Client: My target is a bacterial protein containing a LexA repressor DNA-binding domain: MDCKNKCGGSKKALTEEQKKVLKAMAGLTDPSPCKDIAAAAGLESKSVSCRLRSLKNKGYVDSPQRCRYMITEAGRSAAADAE

My starting minibinder is: SIRATLARGDAYAAALKKAEALPIRTLERILDMHYRSIEYLLDYVAKYDDKEGPPSPELIYIKSRIAEYEDIFVDADEVLKAKRAAAGGANNNN

A model of the two together, with the target as the first chain:
């Protein structure tokens, strides 16, 4: 058994909506409200809000101000790999 | 509870729609409580984001309420910023 697999517990699978959110956020310079991120991504705000929390829990998004979000360096790398 | 949190979120959102009429300290307190409600709901729904299967009608409803609550929070927070700027720019002698 030639094990070159990645370690268990890796969550590399971003959904298409998560990819759209990160790519939209890469183009935003300031922490932005969910509705602005959703508009930039071409998605509805209700589809984006829980994704932002999930991406924050994964370290791809940060929330430096209440109800405002921005991409992290890890998130920028994840968005570039998603292409 | 989720139902109690939604009831509080609705009440805070209603108050925040009238943020222009609120004193700064009152607006600050309501924004804090509203944000706590939002955070609770966000943590709840985020547990289901990576799960397989369609979201329940209850989850869809909660996501819709969160989106509205966040929008109202941001608008009211901008009102607070404007009120603080106005208060800091004019010193009354009284």
């Amino acid at each position: 058994m030639d094990c070159k697999n990645k370690c268990g517990g890796s969550k590399k699978a971003l959904t298409e909506e998560q990819k759209k959110v990160l790519k939209a956020m890469a183009g935003l310079t300031d922490p932005s409200p969910c509705k602005d991120i959703a508009a930039a991504a071409g998605l509805e705000s209700k589809s984006v809000s829980c994704r932002l929390r999930s991406l924050k829990n994964k370290g791809y998004v940060d929330s430096p101000q209440r109800c405002r979000y921005m991409i992290t360096e890890a998130g920028r790398s994840a968005a570039a790999d998603a292409e | 509870s989720i139902r109690a949190t939604l009831a509080r979120g609705d009440a805070y959102a209603a108050a925040l729609k009238k943020a222009e009429a609120l004193p700064i300290r009152t607006l600050e307190r309501i924004l804090d409580m509203h944000y706590r409600s939002i955070e609770y709901l966000l943590d709840y729904v985020a547990k289901y984001d990576d799960k397989e299967g369609p979201p329940s009608p209850e989850l869809i409803y909660i996501k819709s309420r969160i989106a509205e609550y966040e929008d109202i929070f941001v608008d009211a927070d901008e009102v607070l910023k404007a009120k603080r700027a106005a208060a800091g720019g004019a010193n009354n002698n009284n």

How does it sit?

Consultant: All structures and outcomes here are computed, so they reflect predictions and not measured binding. The binder lays its second and third helices across a positively charged surface. On the second helix, Asp32 forms a salt bridge with target Arg66, Glu39 and Asp43 with target Arg53, and Asp49 with target Arg51. Asp50, in the following loop, pairs with target Lys58. On the third helix, Asp71 and Glu78 pair with target Lys35 and Arg68, respectively.

Among these charges, binder Tyr35 and Phe73 rest against target Arg66 and Cys67, while binder Leu42, Val45 and Ala46 cover the target helix bearing Ser49, Cys50 and Arg53. This design is our initial template, meaning the best so far, against which each variant is judged.

Client: What happens with glutamine in place of Glu70, on the binder's third helix?

Consultant: It gives a large predicted loss. Glu70 lies against target Cys67 and hydrogen-bonds to target Tyr69, whereas the variant has no reliable placement. Glutamine is similar in size, so the charged carboxylate, a stronger hydrogen-bond acceptor, probably matters.

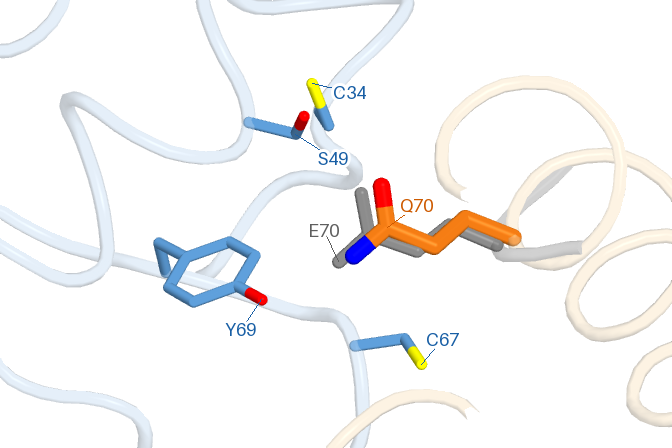
Glutamine (orange) in place of Glu70 (gray) is overlaid on the template's pose, with target Cys34, Ser49, Cys67 and Tyr69 in blue. These views use one predicted model apiece and draw its polar contacts as dashes; the text goes by what most predictions agree on, which may be fewer bonds.

Client: And tryptophan in place of Phe73, on the same helix?

Consultant: Predicted affinity falls sharply. Phenylalanine fits against target Arg66 and Cys67, but no dependable complex emerges with tryptophan. The larger ring may be hard to accommodate in this template.

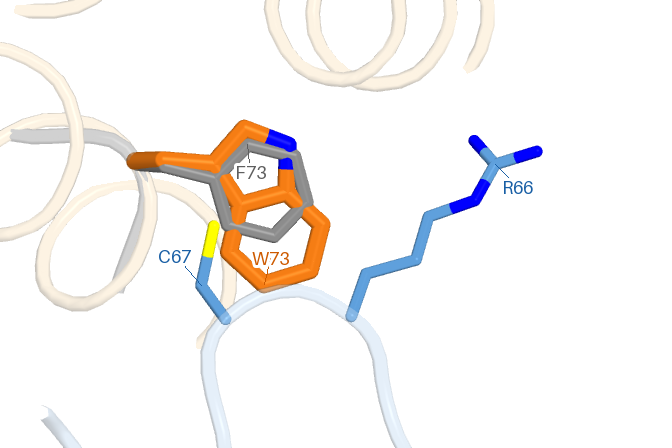
Tryptophan in place of Phe73 is overlaid on the template's pose beside target Arg66 and Cys67.

Client: What about proline in place of Leu42, in the second helix?

Consultant: The calculation disfavors it. Leucine touches target Ser49 and Arg53, and proline keeps only Arg53. Binder Glu39 and Ala46 also lose that arginine, and binder Asp50 loses target Lys58. Such scattered losses suggest that proline distorts the helix.

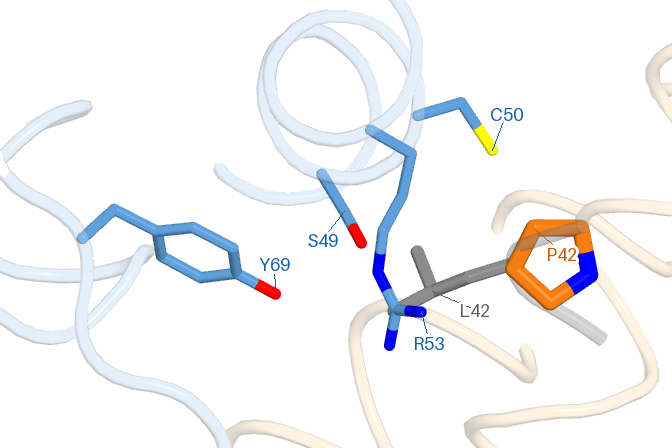
Proline in place of Leu42 is shown with target Ser49, Cys50, Arg53 and Tyr69.

Client: In the loop, how does glutamine in place of Asp50 fare?

Consultant: It is expected to reduce affinity greatly. A neutral amide cannot reproduce the salt bridge to target Lys58, but the variant cannot be placed with confidence, so the cause is uncertain.

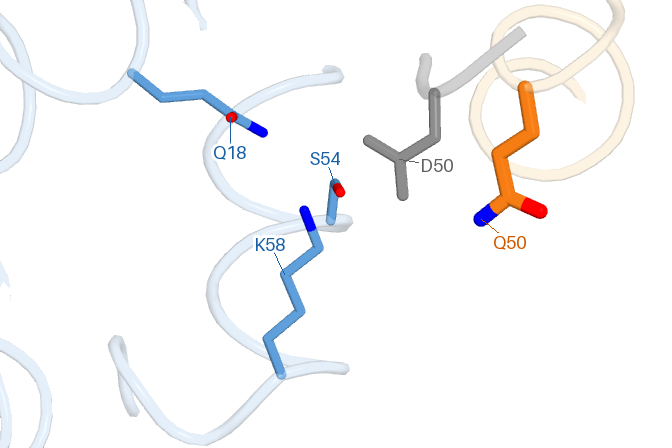
Glutamine in place of Asp50 is overlaid on the template's pose near target Gln18, Ser54 and Lys58.

Client: And proline in place of Asp50?

Consultant: That is another large predicted loss, again without a trustworthy arrangement. Besides removing the charge facing target Lys58, proline restricts the backbone, which may not suit this loop.

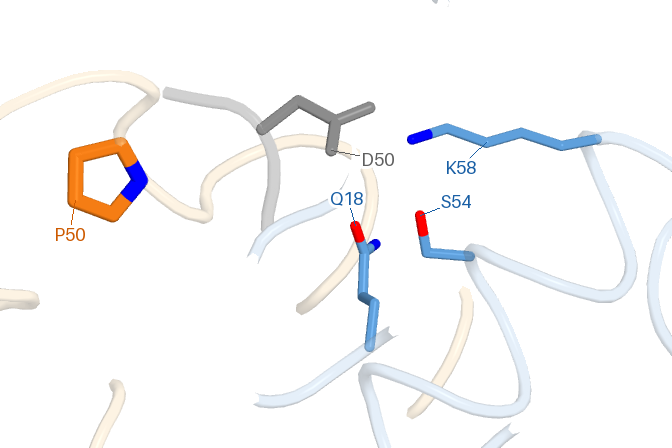
Proline in place of Asp50 is overlaid on the template's pose near target Gln18, Ser54 and Lys58.

Client: What does lysine in place of Leu42 do?

Consultant: It is strongly disfavored by the calculation, and no convincing pose remains. Lysine would put a positive charge where leucine meets target Ser49 and Arg53. Taken with proline, this suggests a need for a nonpolar residue that supports the helix.

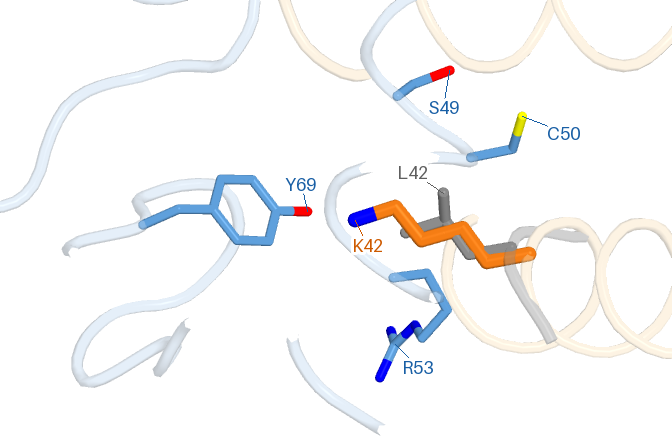
Lysine in place of Leu42 is overlaid on the template's pose by target Ser49, Cys50, Arg53 and Tyr69.

Client: How about valine in place of Ile66, on the third helix?

Consultant: Predicted affinity rises, and Val66 enters the template. Valine is one carbon smaller, but both residues only graze target Ser49, so the contacts do not explain the gain.

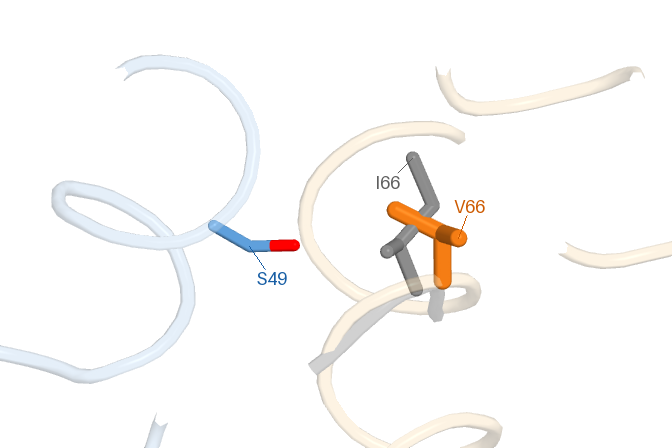
Valine in place of Ile66 is shown near target Ser49.

Client: And aspartate in place of Leu31, on the second helix?

Consultant: Predicted affinity is about level, so Leu31 stays. Either residue scarcely reaches target Arg66, and the added acid forms no salt bridge. A new contact between binder Asp50 and target Lys12 brings no evident benefit.

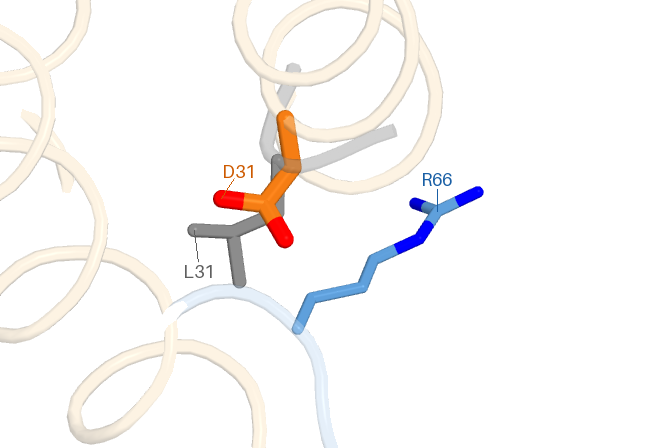
Aspartate in place of Leu31 is shown near target Arg66.

Client: What comes of glutamine in place of Glu78, on the third helix?

Consultant: This is a predicted gain, and Gln78 joins Val66 in the template. The salt bridge to target Arg68 gives way to a glancing contact. That does not account for the improvement, but it suggests this charge pair is dispensable.

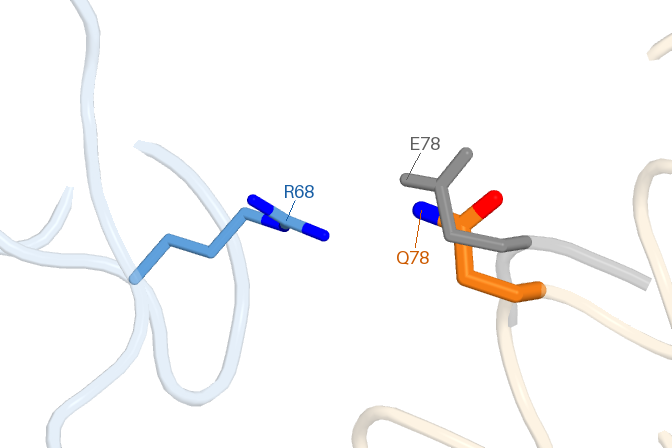
Glutamine in place of Glu78 is shown with target Arg68.

Client: And valine in place of Asp71, on that helix?

Consultant: The calculation has no clear preference, and the template keeps Asp71. Valine trades the salt bridge with target Lys35 for packing against the same lysine, whose hydrocarbon stretch may offer compensation.

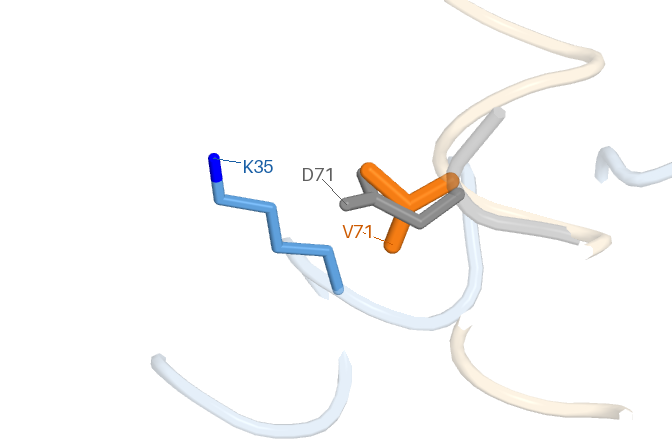
Valine in place of Asp71 is shown with target Lys35.

Client: What about arginine in place of Phe73?

Consultant: Predicted affinity falls steeply. The ring against target Arg66 and Cys67 is gone, and the binder's position becomes uncertain. A flexible positive side chain is plausibly a poor partner for that target arginine.

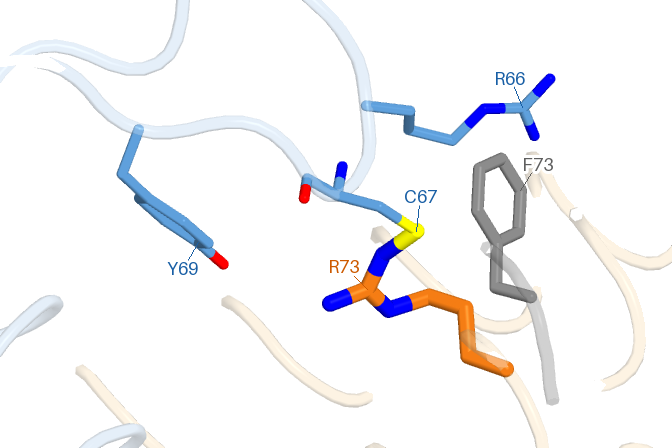
Arginine in place of Phe73 is shown with target Arg66, Cys67 and Tyr69.

Client: How does glycine in place of Asp50 compare?

Consultant: Little change is predicted, and Asp50 is retained. In this template aspartate hydrogen-bonds to target Gln18 and pairs with target Lys58, while glycine merely brushes target Thr15. The charge therefore seems inessential here. Loop geometry might distinguish glycine from glutamine and proline, though those variants also use a different template.

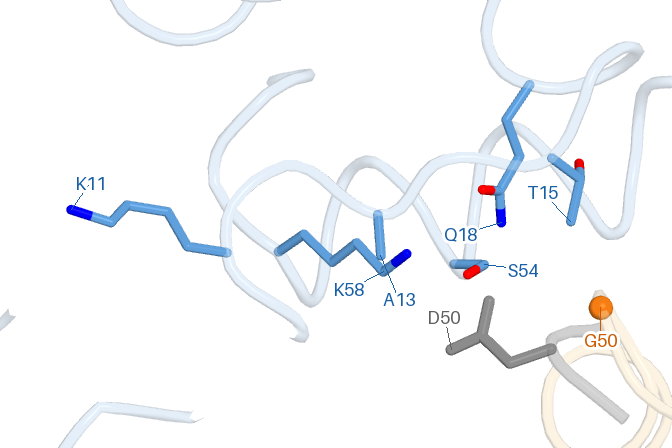
Glycine in place of Asp50 is shown with target residues including Thr15, Gln18 and Lys58.

Client: And tyrosine in place of Phe73?

Consultant: Expected affinity holds steady, so Phe73 remains. Both rings lie against target Arg66 and Cys67, and the hydroxyl appears to add little.

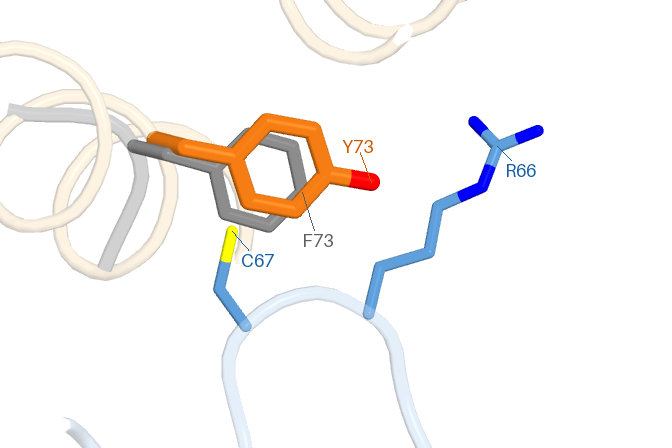
Tyrosine in place of Phe73 is shown beside target Arg66 and Cys67.

Client: What does leucine in place of Lys63 do, on the third helix?

Consultant: It is roughly neutral in the calculation and is not adopted. Leucine keeps the contact with target Cys50, adds target Lys46 and removes a positive charge near target Arg51. Elsewhere, binder Asp49 gains target Cys50, while binder Ile38 loses the template's contact with target Cys67. These changes may offset one another.

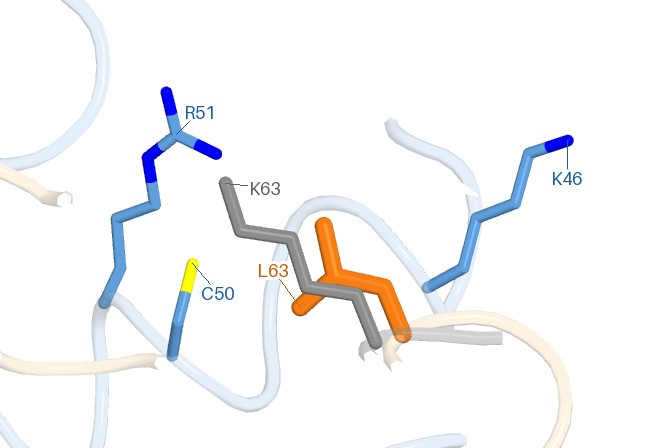
Leucine in place of Lys63 is shown with target Lys46, Cys50 and Arg51.

Client: And next door, threonine in place of Ser64?

Consultant: Predicted affinity hardly moves, leaving the template as it is. Both residues sit at the fringe of target Lys46, and the extra methyl group finds no new partner.

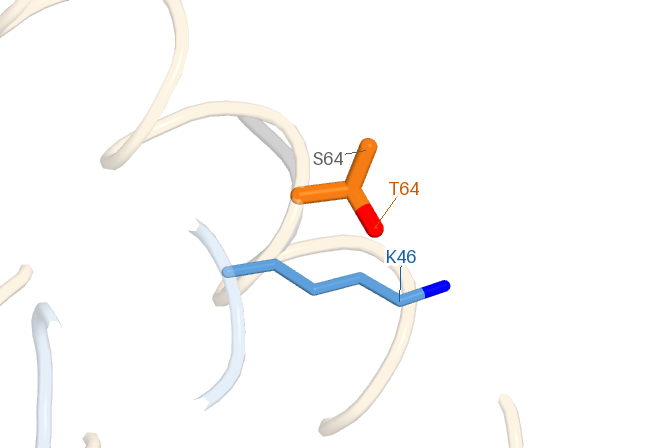
Threonine in place of Ser64 is shown near target Lys46.

Client: What about tryptophan in place of Phe73 on the current template?

Consultant: Here predicted affinity is essentially unchanged, and Phe73 stays. Tryptophan preserves the packing with target Arg66 and Cys67, although binder Ile38 loses that cysteine. Its large predicted loss in the starting design thus seems to depend on context. This template carries both Val66 and Gln78, so neither alone can be credited with the tolerance.

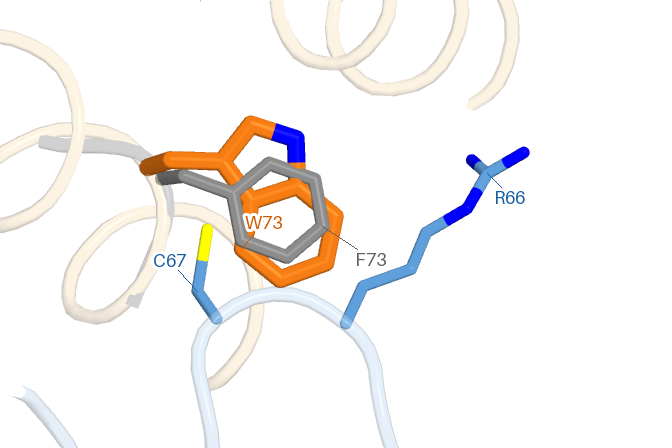
Tryptophan in place of Phe73 is shown beside target Arg66 and Cys67.

Client: How does alanine in place of Val45 fare, on the second helix?

Consultant: It is expected to enhance affinity and is carried forward. Alanine still touches target Cys50, and binder Leu42 now reaches that cysteine too, though binder Asp49 loses a hydrogen bond to target Ser54. A smaller, helix-friendly residue may let the surfaces settle closer.

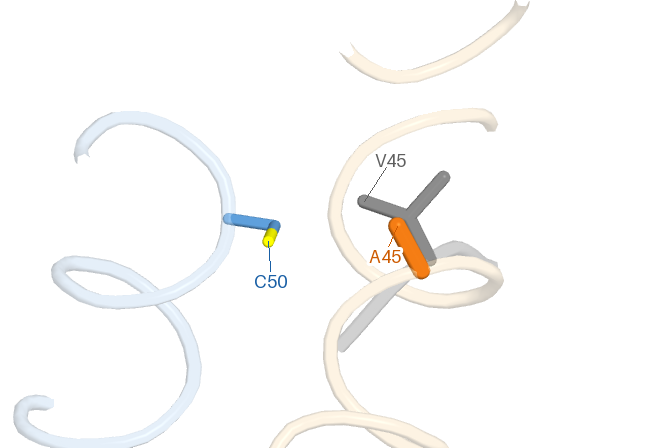
Alanine in place of Val45 is shown with target Cys50.

Client: Which design is best overall?

Consultant: The one combining Ala45, Val66 and Gln78, with a confidently modelled interface and a large predicted gain over the start: SIRATLARGDAYAAALKKAEALPIRTLERILDMHYRSIEYLLDYAAKYDDKEGPPSPELIYIKSRVAEYEDIFVDADQVLKAKRAAAGGANNNN

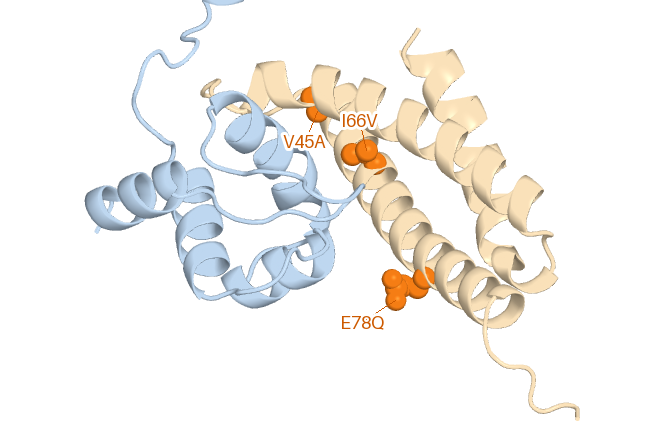
The final complex shows the target in pale blue and the binder in pale orange, with binder Ala45, Val66 and Gln78 as orange spheres.

Client: So what does this target want from a binder?

Consultant: The predictions favor close nonpolar packing surrounded by acidic residues. On the binder, the best-supported choices are leucine at 42 and a small alanine at 45 around target Cys50, glutamate at 70 facing target Tyr69, and an aromatic ring at 73 against target Arg66 and Cys67. Phenylalanine or tyrosine serves there, while tryptophan depends on the template. Binder Asp32, Glu39, Asp43 and Asp49 pair with target arginines, and binder Tyr35 adds packing, although no replacement tests them.

Not every salt bridge appears necessary: binder position 71 tolerates valine, 50 tolerates glycine, and 78 does better with glutamine. Valine is also favored at 66, for unclear reasons. The predictions argue against positive charge at 42 or 73, proline at 42 or 50, and glutamine at 50 or 70.